Researcher: The target is a three-helix bundle dimerization domain-containing protein from Rhodococcus, possibly just one domain of it.

Target sequence: MTDNVPITARVPRRPPGEDEMLQIELVVARLVACFPAVASTDIDIAVRTAEKRFADAKIRAFVPLLIERAARRDLGDGFHAPRTERA

Starting nanobody, numbered sequentially along the chain: QVQLVESGGGLVQAGGSLRLSCAASGRTSGIVVMGWFRQAPGKERDIVAAIGLYTHMTYYADSVKGRFTISRDNAKNTVYLQMNSLKPEDTAVYYCNAITYDGGEGVLYDSWGQGTQVTVSS

The two are predicted to dock like this:
Amino acid sequence: MTDNVPITARVPRRPPGEDEMLQIELVVARLVACFPAVASTDIDIAVRTAEKRFADAKIRAFVPLLIERAARRDLGDGFHAPRTERA
Amino acid sequence: QVQLVESGGGLVQAGGSLRLSCAASGRTSGIVVMGWFRQAPGKERDIVAAIGLYTHMTYYADSVKGRFTISRDNAKNTVYLQMNSLKPEDTAVYYCNAITYDGGEGVLYDSWGQGTQVTVSS
């Protein structure tokens, strides 16, 4: 359980899988704020691309951090068209 | 400040279906996750399902997988829980939840609805 899950002292416990989802959503929210010239859908693609790299990681606690660092690097290096499957 | 209003609860026989709705209003632009929790008498409030607003990733408790589906209408800030194949053990008060991220302070907020009763009779 990460420190970012408890919002109030009385928030029900969140299972690790739901907590990871929340942490990944927060990564996207932070990147949207940091890269206002980049469309939010492209930020989502960068995060999902990074997520696939760590899909098989055994120690899950660091996965959101690693996703954020990889996505920031890609967005900071100049965004390039990712290989993505659209709708 | 986010206001959440649930609807759609009621009494249904085992094997039946219900669809819950949760409408969000107020300062909704910061919401990052919406979901449903439930609380049966004498038990703690437990997660049922959640959906991420940016990624559209979903989470389901093991006890409801394959039977319940969470979805969202972005245009209306409304989340739905389609509940199929209901069992007596699904009887509970169902609460809508929203998590809001305030990027200015780096703070997360929990918002809860008032709850809607779901009763599944055998």

Modeller: All structures and outcomes here are computed predictions of the binding interface, not measurements.

Researcher: What does L108F do in the nanobody's CDR3?

Modeller: It scores below the starting design, which remains the baseline. The ring keeps leucine's contacts with the target's I7 and L26 and adds A29. However, binder V33 loses target M21, and binder F37 and I99 lose target R14, so the extra bulk may disturb the fit elsewhere.

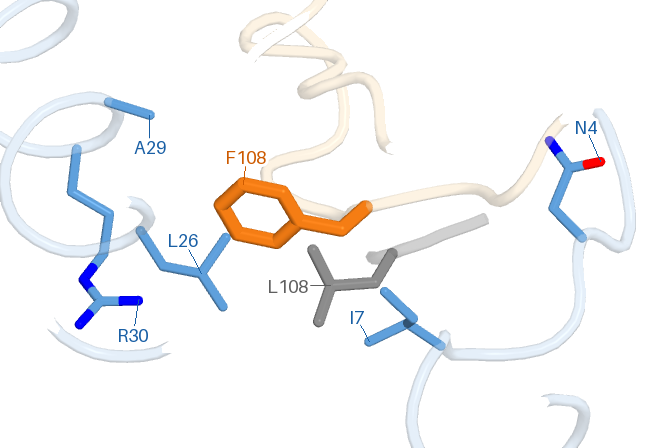
L108F near target I7, L26 and A29, with the old side chain gray, the new one orange and target residues blue. Dashes in these pictures mark polar contacts in a single prediction; the discussion ignores those that don't recur across predictions.

Researcher: And Y59L/I99L, in CDR2 and CDR3?

Modeller: Predicted affinity falls sharply, and no reliable pose emerges. In the baseline, Y59 covers the target's P15, G17 and E18, while I99 meets its I7, R14 and L22. Either replacement could be responsible.

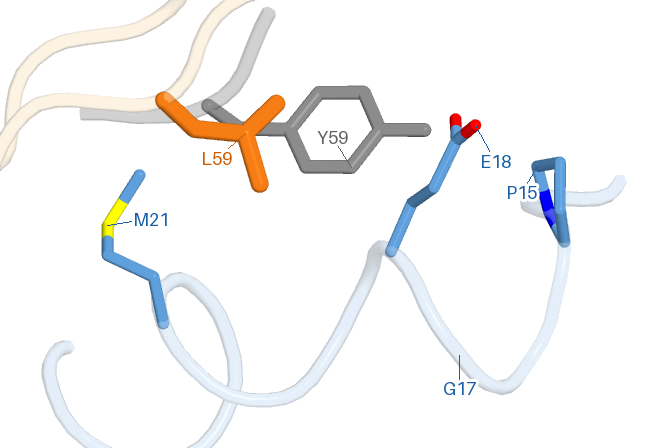
Y59L with target P15, G17, E18 and M21.

Researcher: What about V33M/T55L, in CDR1 and CDR2?

Modeller: This pair scores above the baseline and replaces it. M33 keeps the target's M21 and L22, trading E25 for E18. L55 gives up threonine's side-chain hydrogen bond to target E25, retains the backbone bonds to E25 and R48, and now packs against V28, D44 and R48 too. Longer nonpolar side chains plausibly cover these helices better, though the credit can't be divided.

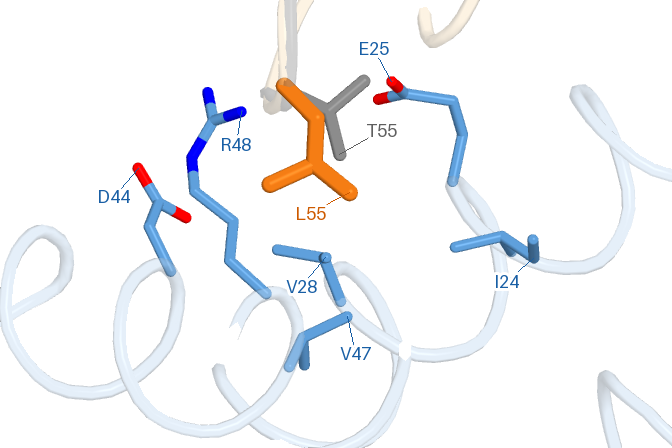
T55L with target E25, V28, D44 and R48.

Researcher: How does G52D/Y54N fare in CDR2?

Modeller: It scores far below the baseline, with no dependable pose. G52 only grazes the target's M21 and E25, so aspartate might crowd the spot and repel that glutamate. Asparagine also removes the ring of Y54, which rests on target V28 and A29.

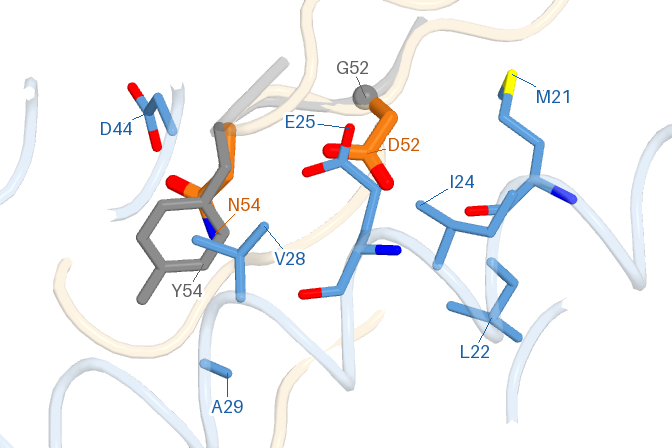
G52D/Y54N laid onto the earlier design's pose, near target M21, E25, V28 and A29.

Researcher: Suppose the same loop takes Y54F/L55Y.

Modeller: Predicted affinity falls steeply, and the binder can't be placed with confidence. Position 54 loses only a hydroxyl, while 55 gains a large ring where leucine fits against the target's E25, V28 and R48. Without a pose, the cause stays open.

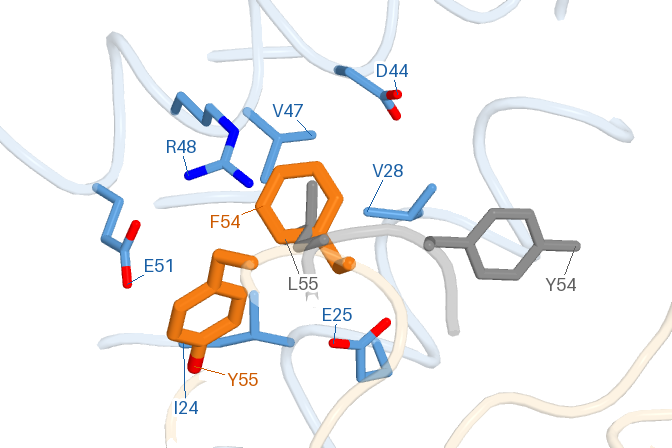
Y54F/L55Y with target E25, V28, R48 and E51.

Researcher: What happens with I99S in CDR3?

Modeller: It scores about level with the baseline and isn't kept. Isoleucine's packing against the target's R14 and L22 gives way to a hydrogen bond with R14, and binder L108 picks up L22. Those gains may offset the loss, so a large side chain seems dispensable here.

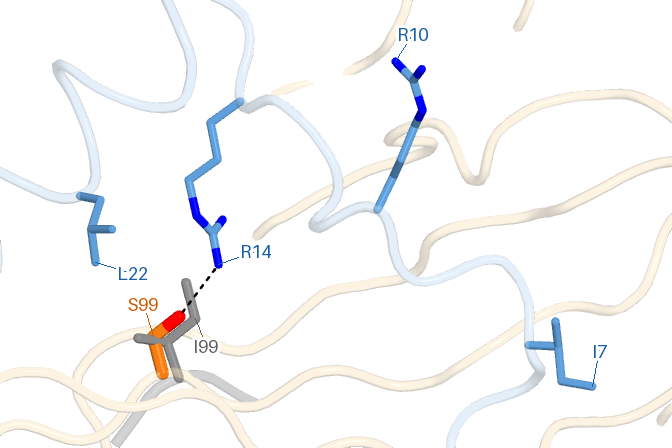
I99S with target R14 and L22.

Researcher: And L55D/Y109W?

Modeller: The pair scores well below the baseline and yields no trustworthy pose. Binder Y109, in CDR3, has no stable contact to lose. Aspartate at 55 would swap nonpolar packing for a negative charge near the target's E25 and D44, a plausible but unisolated cause.

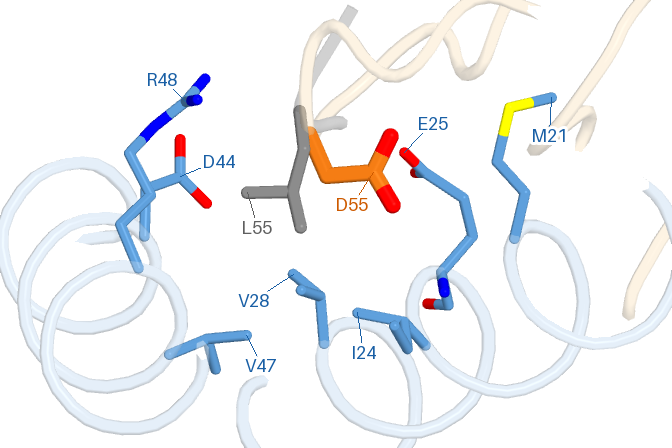
L55D laid onto the earlier design's pose, near target E25, V28, D44 and R48.

Researcher: Does T58Q in CDR2 make a difference?

Modeller: Predicted affinity is essentially unchanged, so T58 stays. Both side chains merely brush the target's M21, which suggests this position contributes little.

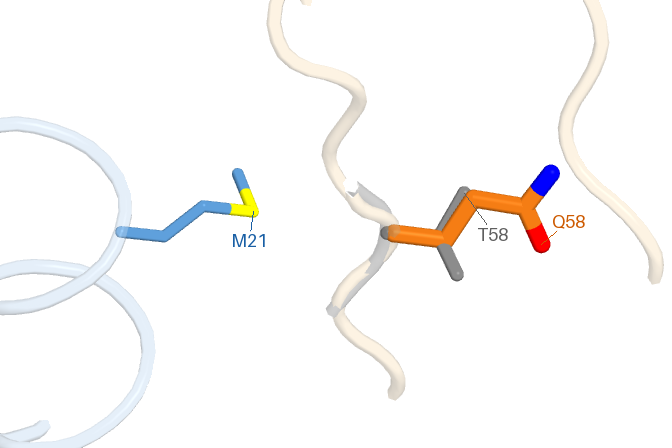
T58Q beside target M21.

Researcher: Next door, what does Y59M do?

Modeller: Predicted affinity falls. Tyrosine spans the target's P15, G17, E18 and M21, whereas methionine holds only E18 and M21. A broad, flat ring seems better suited to lying against the proline and glycine where the target's loop enters a helix.

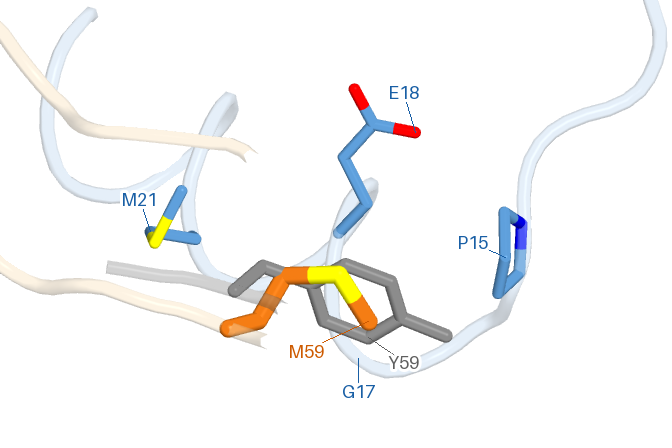
Y59M with target P15, G17, E18 and M21.

Researcher: What about G52P/Y54F?

Modeller: It scores far below the baseline, without a credible pose. Proline could distort CDR2, whose backbone hydrogen-bonds to the target's E25. Y54F has now appeared in two heavy losses, but never alone, so its role is uncertain.

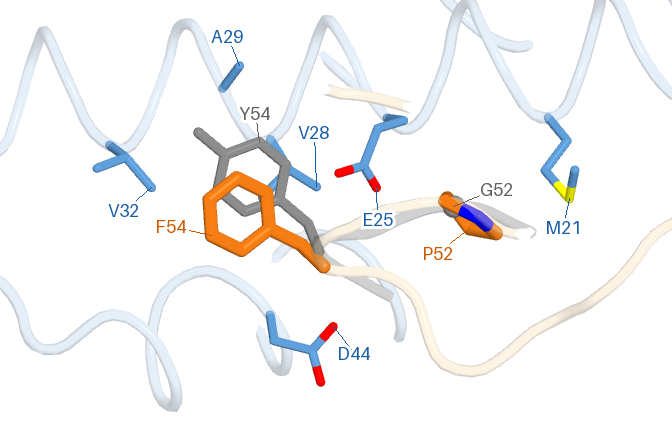
G52P/Y54F with target M21, E25, V28 and A29.

Researcher: How does L55F/D110E compare?

Modeller: Predicted affinity falls a long way. F55 keeps the backbone bonds but shifts from the target's V28 and D44 toward I24, V47 and E51. In CDR3, E110 reaches target I7 and forms a salt bridge with R14, which aspartate only skims in the baseline. Meanwhile, framework residues F37 and W112 both lose target P12, and that may outweigh the new contacts.

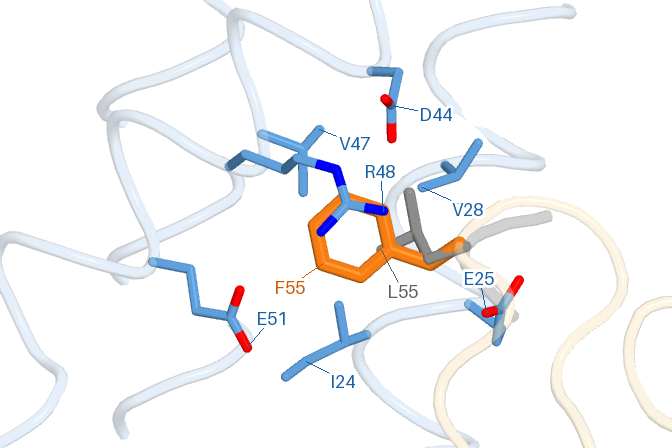
L55F with target I24, V47, R48 and E51.

Researcher: And M33I in CDR1?

Modeller: That scores below the baseline. Isoleucine still meets the target's M21 and L22 but misses E18. Binder M57 also loses target E25, and binder Y59 loses target M21. Methionine's long, unbranched chain probably fits this stretch of helix better.

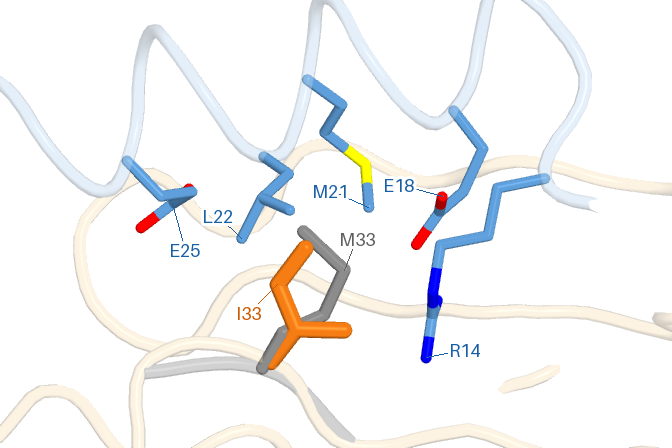
M33I with target E18, M21 and L22.

Researcher: What comes of L55Y/S111G?

Modeller: Predicted affinity falls, though a pose holds. Y55 hydrogen-bonds to the target's E51 and reaches I24 and V47, but loses the backbone bond to R48. Binder H56 and M57 gain backbone bonds to target E25, while binder M57, Y59 and Y101 each shed some packing. Position 111 in CDR3 makes no lasting contact either way, so I suspect the ring reseats CDR2 unfavorably.

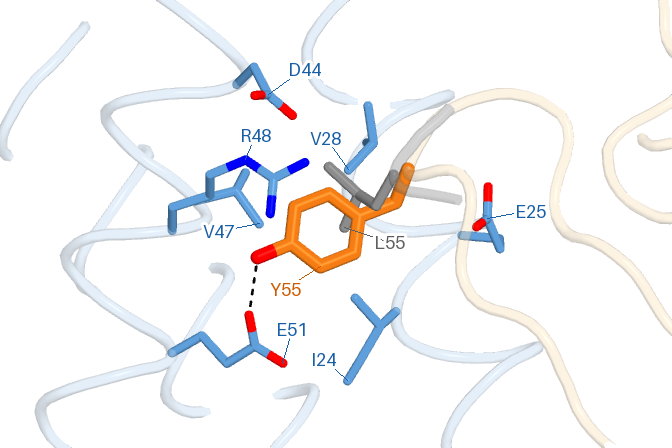
L55Y with target I24, V47, R48 and E51.

Researcher: Where does Y59S/Y109K land?

Modeller: It scores below the baseline. Serine retains only the target's M21, leaving P15, G17 and E18. Neither residue at binder position 109 engages the target steadily, so the missing ring at 59 is the likelier cause.

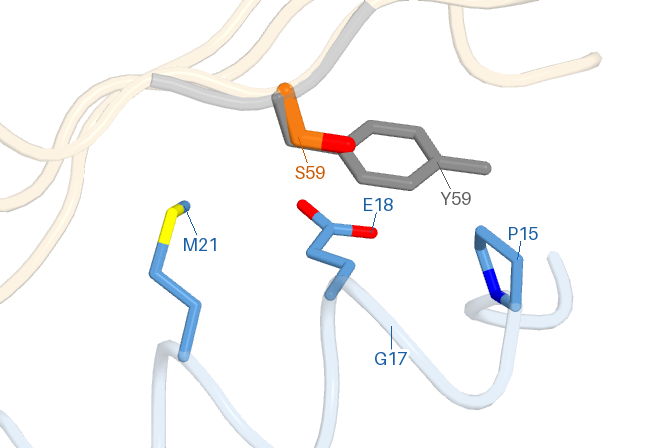
Y59S with target P15, G17, E18 and M21.

Researcher: What does M57K do in CDR2?

Modeller: Predicted affinity rises, making this the new baseline. Lysine gives up methionine's packing on the target's I24 and E25, keeps M21, and forms a salt bridge with E51. Its hydrocarbon stem can still pack while its charged tip meets the acid, which probably explains the gain. Binder L53 also gains a backbone bond to target E25, while binder L55 loses target D44.

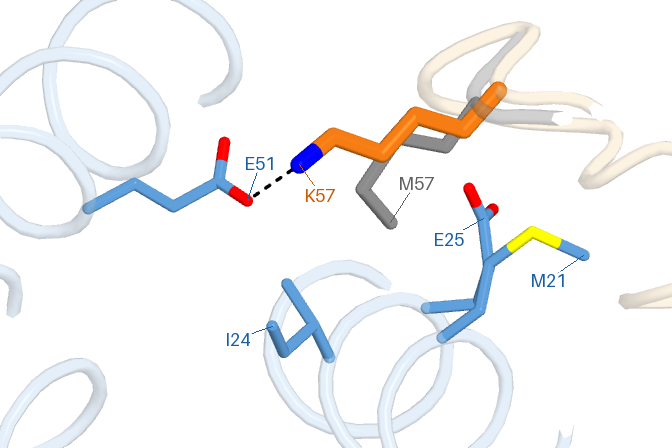
M57K with target M21, I24, E25 and E51.

Researcher: On that background, how is Y59V?

Modeller: It scores below the baseline. Valine touches only the target's E18, abandoning P15, G17 and M21. Binder L55 regains target D44, but that apparently can't make up for the ring's coverage.

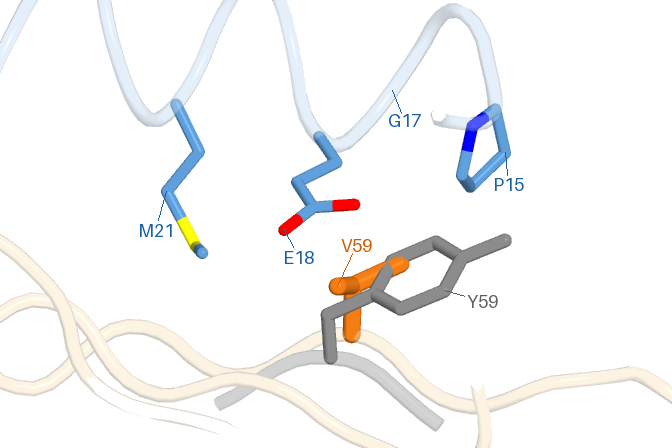
Y59V with target P15, G17, E18 and M21.

Researcher: And M33R/I99V?

Modeller: Predicted affinity falls. R33 preserves methionine's packing and adds a salt bridge and a hydrogen bond to the target's E18, but it brings positive charge close to target R14. V99 keeps target I7 and L22 while losing R14, and binder D110 loses a salt bridge it has with target R10 in the baseline. Repulsion may outweigh the new bonds, though this round can't separate the mutations.

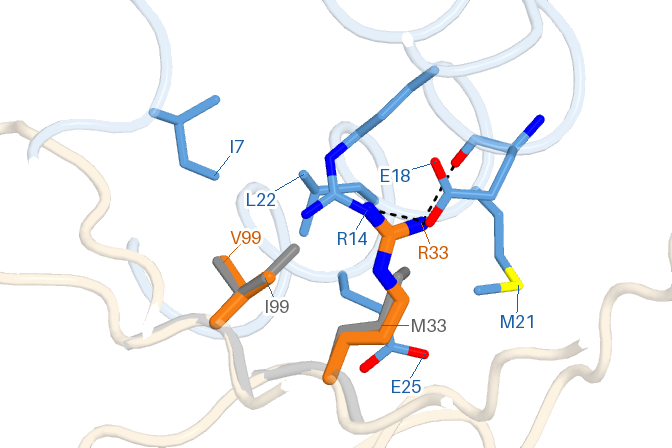
M33R/I99V with target I7, R14, E18 and L22.

Researcher: What about Y54L/Y101G?

Modeller: It scores far below the baseline, and no convincing pose remains. Two rings go at once: Y54 from the target's V28 and A29, and Y101, in CDR3, from its L26, A29 and R30. Glycine offers no replacement packing and may also loosen the loop.

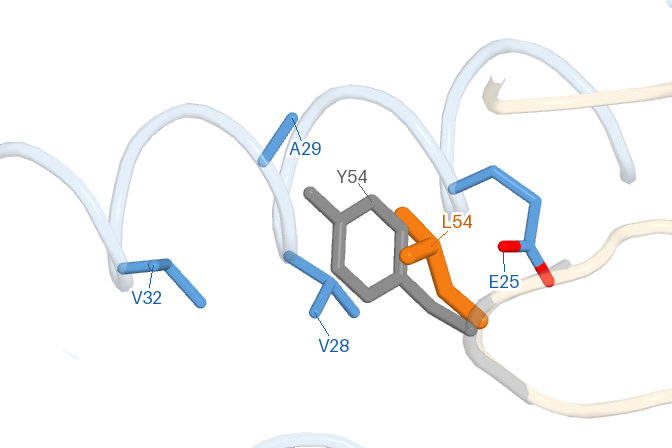
Y54L laid onto the earlier design's pose, near target E25, V28 and A29.

Researcher: How does I99V/L108V fare in CDR3?

Modeller: Predicted affinity rises, and the pair is kept. V99 retains only the target's L22, and V108 only its L26. Both let go of target I7, including a backbone hydrogen bond from 108, and V99 also leaves R14. Binder D110 loses target R10, while binder V32 gains target E25. These contacts don't readily explain the improvement, though smaller side chains may let CDR3 settle more comfortably.

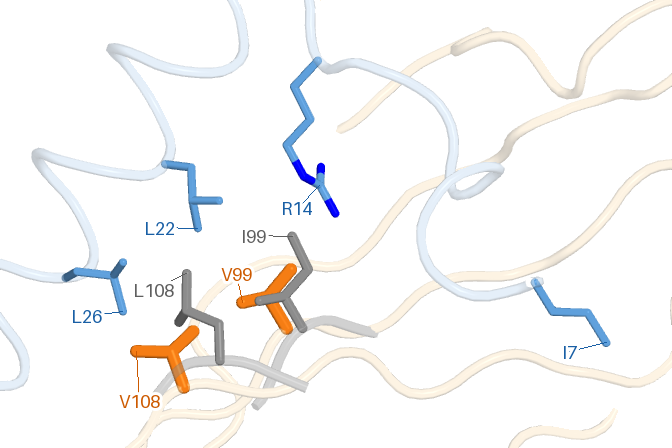
I99V/L108V with target I7, R14, L22 and L26.

Researcher: Which design comes out best overall?

Modeller: The one carrying V33M/T55L/M57K/I99V/L108V. It scores far above the start, with a confidently predicted interface.

Final sequence: QVQLVESGGGLVQAGGSLRLSCAASGRTSGIVMMGWFRQAPGKERDIVAAIGLYLHKTYYADSVKGRFTISRDNAKNTVYLQMNSLKPEDTAVYYCNAVTYDGGEGVVYDSWGQGTQVTVSS

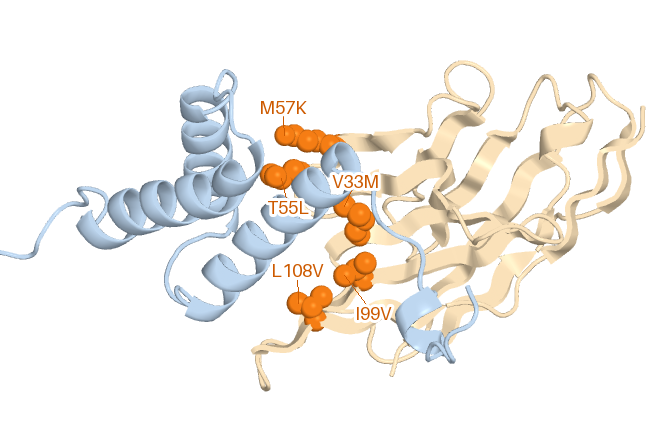
The whole final complex, with the target pale blue, the binder pale orange and side chains that differ from the start as orange spheres.

Researcher: So what does this target want from a binder?

Modeller: The predictions favor close packing along the target's helix from E18 to R30. On the binder, that means flexible methionine at 33, leucine at 55, and tyrosine at 59, where every substitute tried scores lower. The tyrosines at 54 and 101 look worth keeping, although they change only in paired mutations. Small valines at 99 and 108 work together against target L22 and L26.

The favored polar contacts are CDR2 backbone bonds to target E25 and R48, binder K57 paired with target E51, and binder N97 and D110 engaging target R14. Framework residues F37, R45 and W112 hold target P12.

The predictions argue against phenylalanine at binder position 108, isoleucine at 33, and losing the ring at 59. Less certainly, since the evidence comes from pairs, they disfavor replacing G52, putting a ring or an acid at 55, and placing arginine at 33 near the target's R14.